Interviewer: What sort of surface does the binder cover on this DUF393 domain-containing protein from Flavobacterium?

Designer: A mostly helical one, rich in aromatic and other nonpolar side chains, with polar and charged groups alongside. The structures we discuss are predicted, and every verdict on binding is computed from their interfaces rather than measured.

Interviewer: The target sequence is: MQENNFFSKKGIGFDEYNSQLTLEAQQLADQLYEKKIRPNYFHFIAIPFGNFIKNYFFKLQILKGKEGFIISYIHAFSTFKKYLFLWMKYRKME

The starting minibinder, 66 residues with three helices, is: SKNEIKELFNEIGNVLARKILNASSADEFFKVGLQMVSSIGKILEALPSPDSEADLLKILEEIKNQ

A model of the two together, with the target as the first chain:
Amino acid sequence: MQENNFFSKKGIGFDEYNSQLTLEAQQLADQLYEKKIRPNYFHFIAIPFGNFIKNYFFKLQILKGKEGFIISYIHAFSTFKKYLFLWMKYRKME
Amino acid sequence: SKNEIKELFNEIGNVLARKILNASSADEFFKVGLQMVSSIGKILEALPSPDSEADLLKILEEIKNQ
């Protein structure tokens, strides 16, 4: 549908939305680090996959075609980034 | 270096999403999906290395340029 095509026109809305999710992922990783939660490969694989399935199928983004897939992908990729940023904090990467 | 990693992740996300937007067939969708899986696998292989930051930056740059 045209209503969800802001990503498709020039990708401008996508770039900004993705950057916002990246900043959010960092903030959530900081919170997880303060709780002393350590990342593992289950976090990197299962939780992003579960997030994609939730958005794409349970929130019915599949009905929106390419844009629904992209929205689901962005959120799943943001979840992957969250755990990667958490891992980087334990490695003390700057 | 941490900021470099974040920026590369942003760029990779944008590149892959644009490839999805531009895909005109199921075959093209499938190819982009394989790139996503391959990219994640390469990143995960780099994480345990003692030189992880340098390896990760190199891998992310390669993924961006695919």

Each candidate is compared with the parent sequence, the best so far. What comes of I to R at position 20, in the binder's first helix?

Designer: It ranks worse. Binder I20 rests against target F69 and I70, and with arginine the binder cannot be placed reliably. A charged group probably suits that greasy patch poorly.

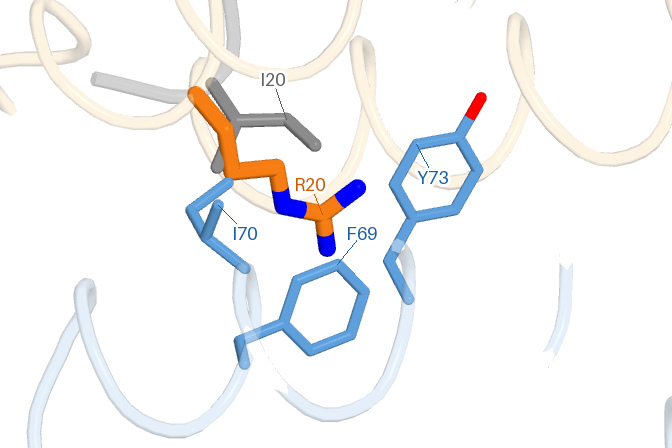
I to R at position 20, with the old side chain gray, the new one orange, and target F69, I70 and Y73 blue. These views use one predicted model apiece and draw its polar contacts as dashes; the description keeps to bonds found in a majority of the models.

Interviewer: And S to Y at position 24, in the loop after that helix?

Designer: The calculation disfavors it. The serine only grazes target K66, and the tyrosine candidate has no dependable binding geometry, so the contacts leave the reason open.

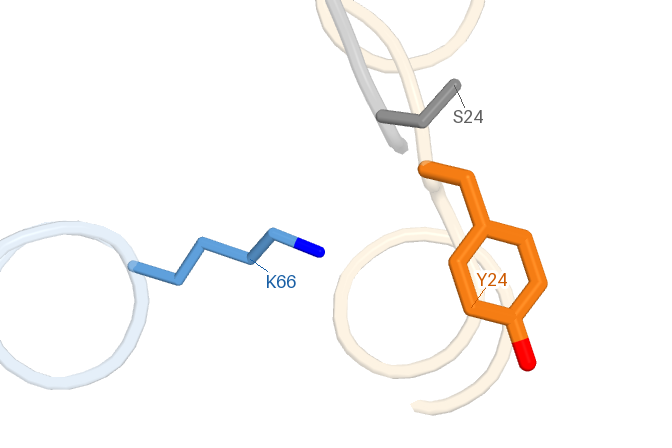
S to Y at position 24, beside target K66.

Interviewer: What about L to V at position 21 together with L to Y at position 47?

Designer: The pair is less likely to bind, by the model. Binder L21, in the first helix, touches target F7 and I70, while binder L47, in the second, meets target F44, L84 and W87. The new arrangement is uncertain. Valine may be too short or tyrosine too bulky.

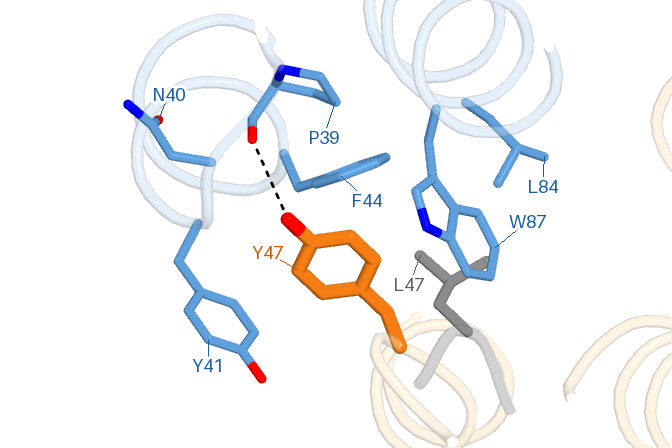
L to Y at position 47, near target Y41, F44, L84 and W87.

Interviewer: How does G to Q at position 13, in the first helix, fare?

Designer: It ranks far better and becomes the parent sequence. Glycine offers only a backbone hydrogen bond to target Y73. Glutamine keeps that, lies against target F14, Y73 and F77, and hydrogen bonds to target N18 and K81. It seems to fill space beside the rings while its amide finds polar partners, outweighing a lost salt bridge between binder R18 and target D15.

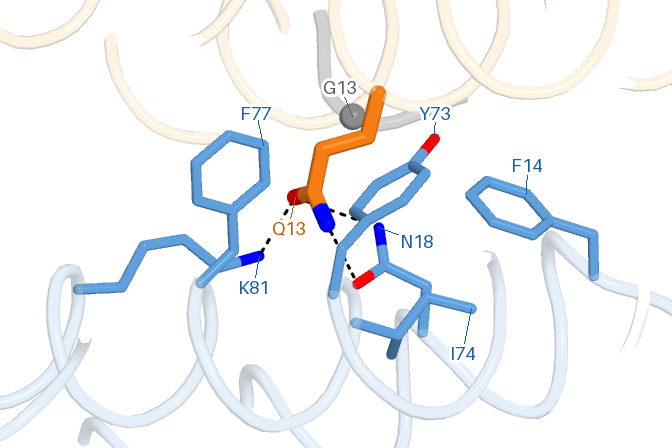
G to Q at position 13, among target F14, N18, Y73, F77 and K81.

Interviewer: Take F to M at position 29, in the second helix, with S to Y at position 49, in the following loop.

Designer: That ranks worse. Methionine keeps the phenylalanine's contact with target F69 and adds target K66. Tyrosine merely brushes target R91, where serine makes a backbone hydrogen bond. Losing that bond or the rigid ring at 29 could be the cost.

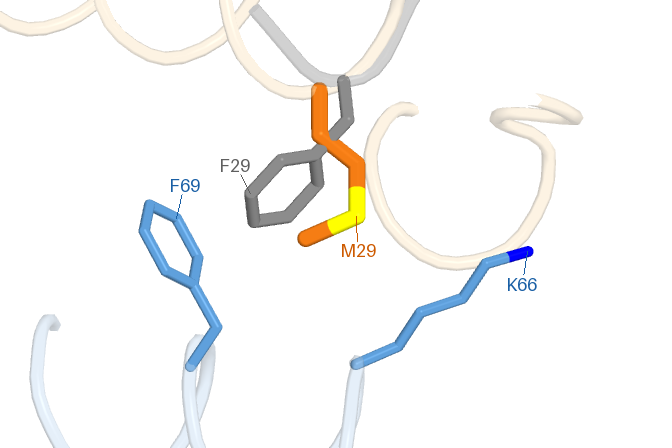
F to M at position 29, with target K66 and F69.

Interviewer: What happens with L to I at position 44 and L to E at position 47, both in the second helix?

Designer: They are strongly disfavored by the calculation. Binder L44 nestles among target Y41, F44, I45 and F80, and binder L47 against target F44 and W87. No trustworthy complex emerges after the change. A carboxylate among those rings is a plausible culprit, though isoleucine's different branching may also matter.

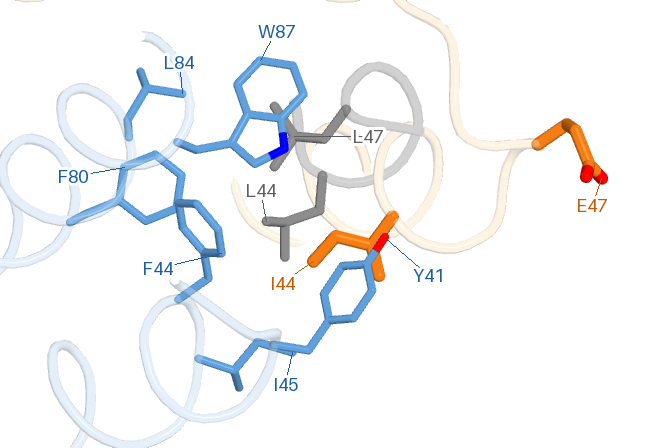
L to I at position 44 and L to E at position 47, laid onto the parent's pose near target Y41, F44, F80 and W87.

Interviewer: And F to V at position 9, in the first helix, plus P to K at position 48, ending the second?

Designer: This candidate is more likely to bind, by the model, and both substitutions carry forward. Valine gives up target F80 but still reaches target F77, K81 and L84. Lysine hydrogen bonds to target Y41, which proline hardly reaches, and may suit a helix better. Neither substitution can take the credit alone.

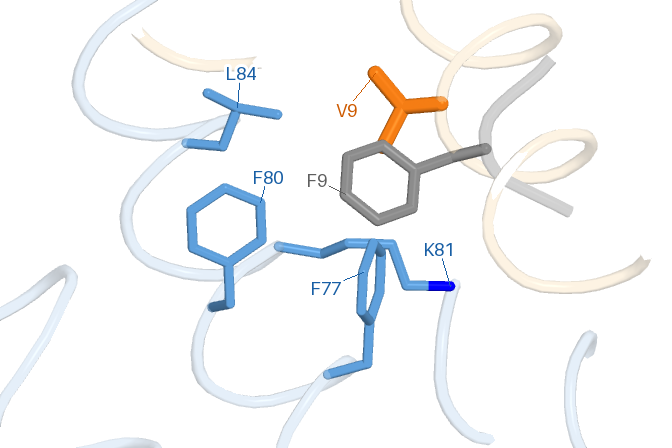
F to V at position 9, facing target F77, F80, K81 and L84.

Interviewer: How about L to G at position 16, in the first helix, with L to V at position 47?

Designer: Together they are predicted to destabilize the complex. Position 16 only skims target Y73 either way, but glycine may loosen the helix. At 47, the shorter valine keeps target W87 and loses target L84.

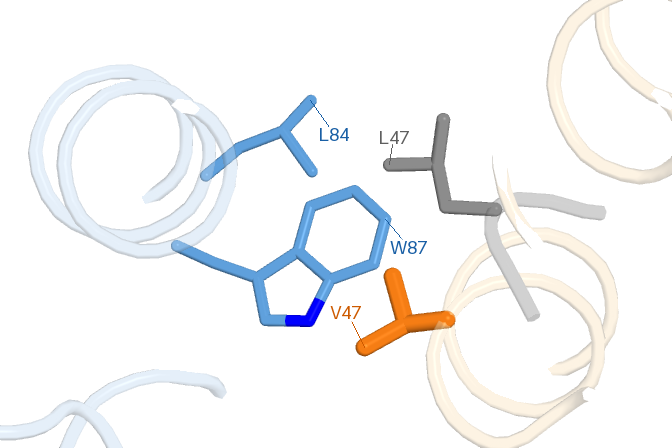
L to V at position 47, next to target L84 and W87.

Interviewer: What does K to Y at position 6, early in the first helix, do?

Designer: It ranks far worse. Tyrosine preserves the contacts with target F85 and M88 but loses lysine's hydrogen bond to target Q26. That suggests a flexible chain with a polar tip fits here better than a ring.

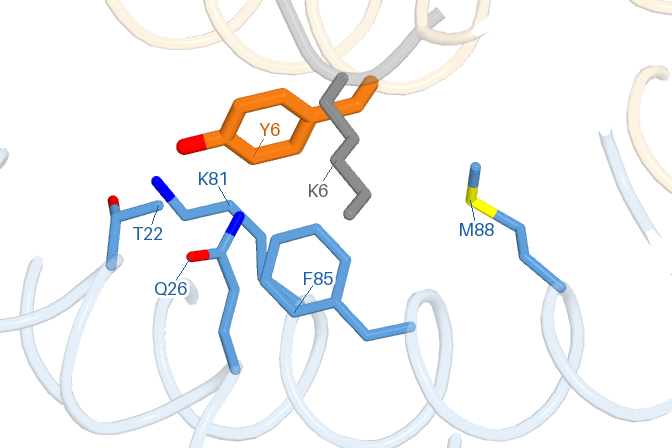
K to Y at position 6, near target Q26, F85 and M88.

Interviewer: And G to V at position 33, in the second helix?

Designer: The ranking is about the same, so the parent sequence stays. Valine reaches target F69, where glycine has no lasting contact, but other contacts shift, and binder K48 loses its hydrogen bond to target Y41. Gains and losses may cancel.

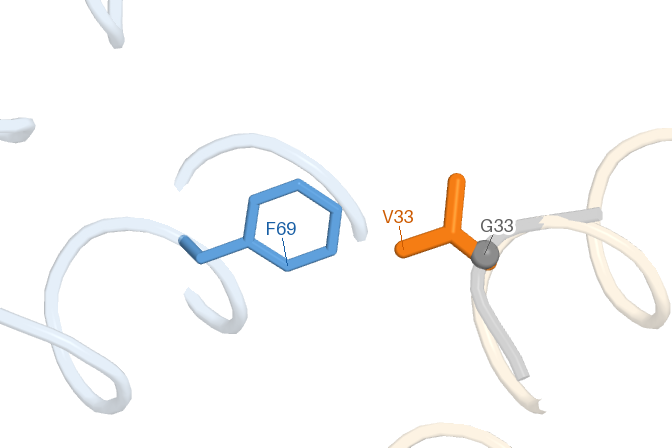
G to V at position 33, beside target F69.

Interviewer: What about E to V at position 11, in the first helix?

Designer: The calculation is essentially indifferent, and glutamate stays. Neither side chain engages the target consistently.

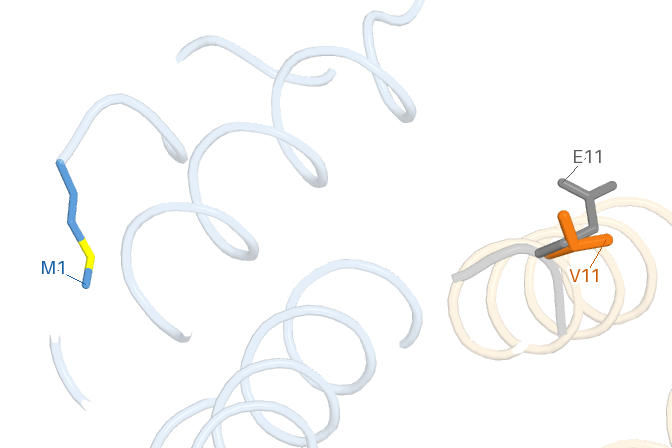
E to V at position 11, with target M1.

Interviewer: And A to V at position 23, in the first loop?

Designer: It ranks about level and is not kept. Both residues hydrogen bond to target K66 through the backbone, which may be why the side chain matters little, although binder I20 loses its own backbone bond to that lysine.

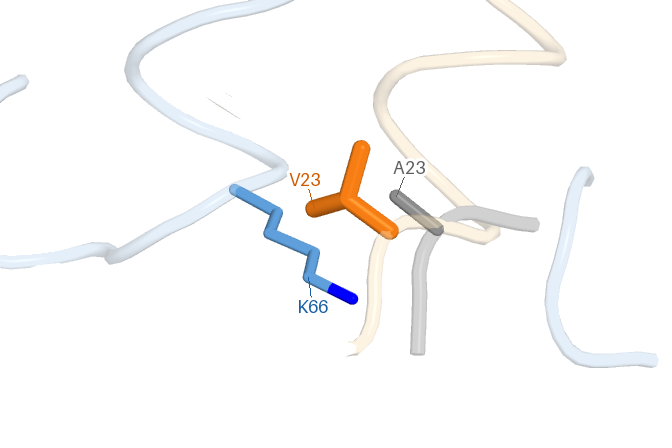
A to V at position 23, next to target K66.

Interviewer: How does Q to S at position 13 compare?

Designer: Serine is disfavored by the calculation. It still touches target F77 but lacks glutamine's contact with target Y73 and its hydrogen bonds to target N18 and K81. It is presumably too short to span those partners.

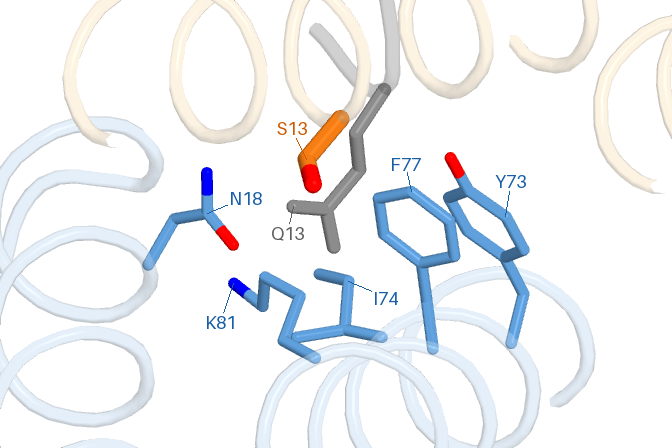
Q to S at position 13, among target N18, Y73, F77 and K81.

Interviewer: Then what of Q to G at position 13 combined with L to Y at position 21?

Designer: The combination is predicted to stabilize the complex and becomes the parent sequence. Tyrosine retains leucine's contact with target I70 and its backbone bond to target K66, and adds the ring of target F6. Glycine trades glutamine's side-chain contacts for a backbone bond to target Y73, while binder N10 gains hydrogen bonds to target N18 and T22 and loses that to target K81. The aromatic contact and rearranged bonds may compensate for the glutamine, but the substitutions' effects are not separated.

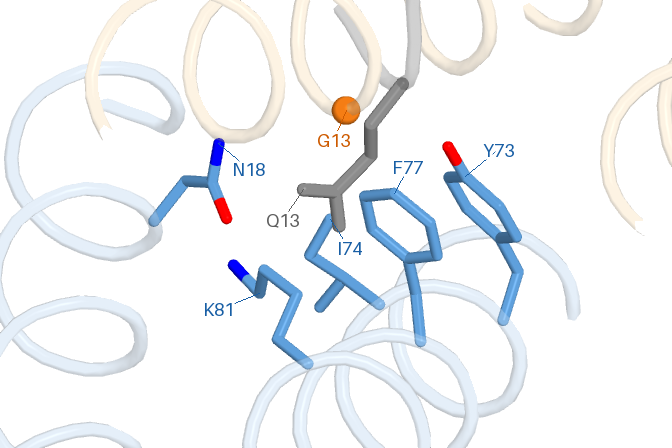
Q to G at position 13, with target N18, Y73, F77 and K81.

Interviewer: Consider K to R at position 6 with L to Q at position 44.

Designer: By the model, that is less likely to bind. Arginine lies against target T22 and F85 without the hydrogen bond to target Q26. Glutamine keeps only Y41 from the target cluster around the leucine, losing F44, I45 and F80. Either loss could explain it.

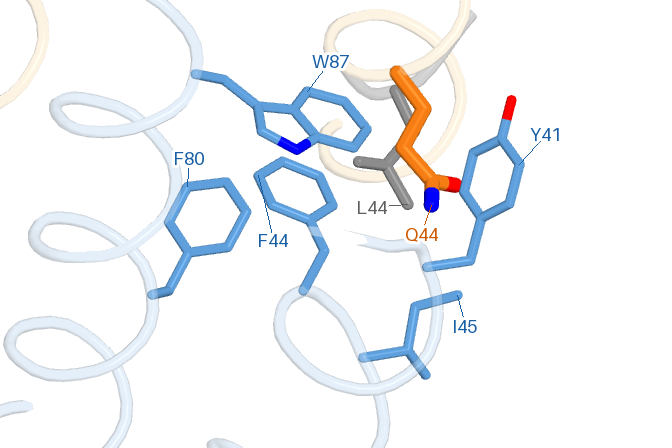
L to Q at position 44, near target Y41, F44, I45 and F80.

Interviewer: What about E to V at position 53, in the third helix?

Designer: It ranks far worse. Glutamate leans on target M93, whereas valine has no stable partner, and distant binder N10 loses its hold on target T22. The binder may shift as a whole, but the local contacts hardly explain so large a drop.

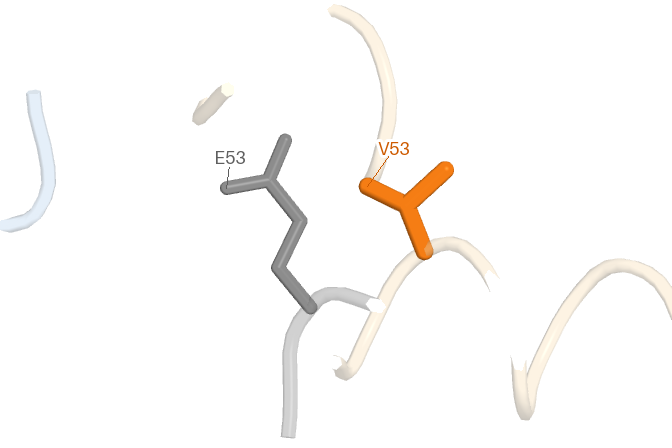
E to V at position 53, with the old binder laid onto the new pose and no target residue close enough to draw.

Interviewer: And G to A at position 13 with L to E at position 44?

Designer: The calculation strongly disfavors them. Alanine keeps the backbone bond to target Y73 and adds contact with target F77. Glutamate, like glutamine at 44, retains only target Y41. I suspect the charge in a nonpolar cluster, though the pairing prevents proof.

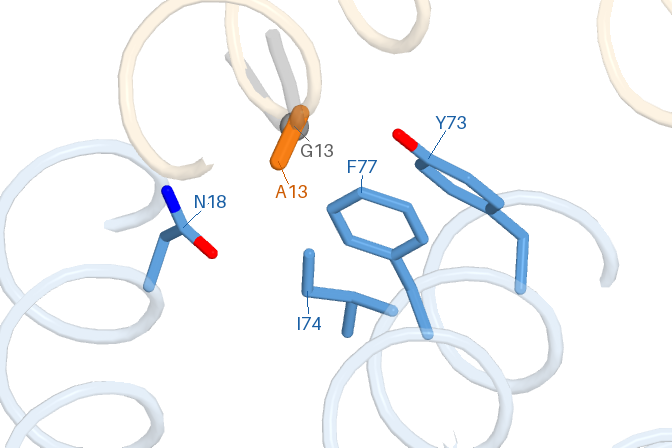
G to A at position 13, beside target N18, Y73, I74 and F77.

Interviewer: How do V to W at position 9 and F to W at position 29 fare?

Designer: They are predicted to destabilize the complex greatly. Both tryptophans touch more, adding target F80 and L84 at position 9 and target G65 and K66 at position 29. Yet binder Y21 loses target F6, and binder M36 loses target F69. The large rings may disturb the fit elsewhere.

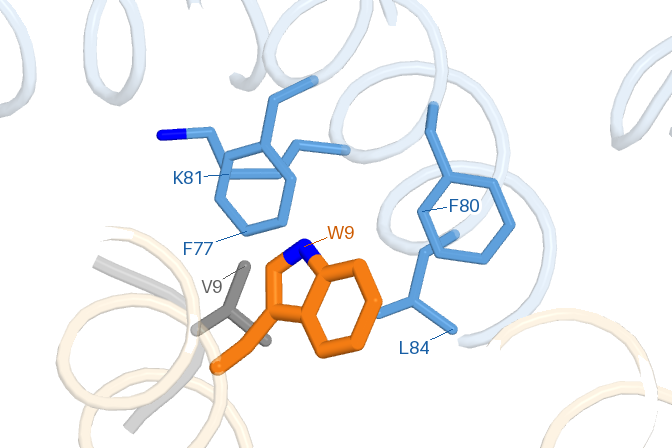
V to W at position 9, facing target F77, F80, K81 and L84.

Interviewer: What about V to E at position 9 with N to Q at position 14, both in the first helix?

Designer: That candidate ranks far worse. Glutamate loses target F77 and lies by target K81 and L84 without forming a salt bridge. Glutamine keeps target D15 and adds target F14, but drops asparagine's hydrogen bond to target N18. An unpaired charge and the missing bond may both contribute.

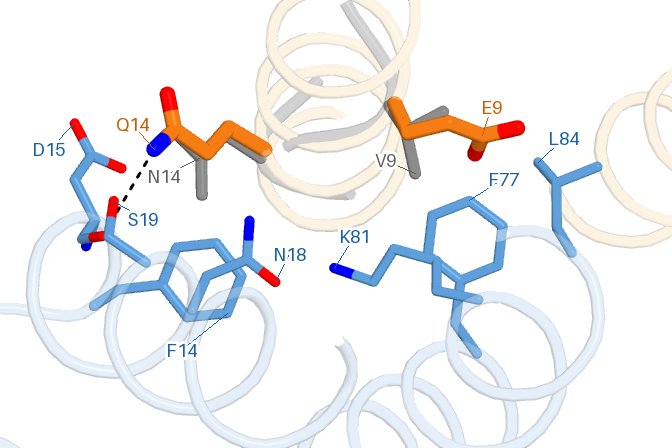
N to Q at position 14 and V to E at position 9, with target F14, D15, N18, F77, K81 and L84.

Interviewer: Which design comes out best overall?

Designer: The one that differs from the start by F to V at position 9, L to Y at position 21 and P to K at position 48. It ranks far better than the start, and its interface is predicted with confidence.

Its sequence is: SKNEIKELVNEIGNVLARKIYNASSADEFFKVGLQMVSSIGKILEALKSPDSEADLLKILEEIKNQ

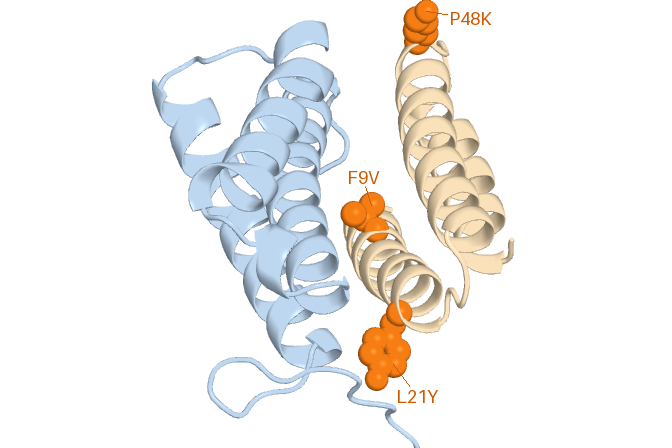
The whole final complex, with the target pale blue, the binder pale orange, and side chains that differ from the start as orange spheres.

Interviewer: So what does this target want from a binder?

Designer: The predictions favor nonpolar side chains over its aromatic patches: binder I20 against target F69 and I70, binder L44 among target Y41, F44, I45 and F80, and binder L47 against target F44, L84 and W87. Binder Y21 beside target F6 and binder V9 beside target F77 belong to favored pairs of substitutions, as does binder K48, which has no steady contact in the final complex.

They also favor well-placed polar groups along the first helix, with binder K6 bonding to target Q26, binder N10 to target N18, S19 and T22, and binder N14 to target N18. At binder position 13, glutamine outranks glycine and serine as a lone change, though glycine serves in the best design alongside Y21. Binder E53 is preferred to valine, while positions 11, 23 and 33 accept valine without benefit.

The calculation argues against arginine at 20 and tyrosine at 6 or 24. With less certainty, because the substitutions come in pairs, it also argues against polar or charged replacements for the leucines at 44 and 47, glutamate at 9, and tryptophan at 9 and 29, even where the larger side chain touches more of the target.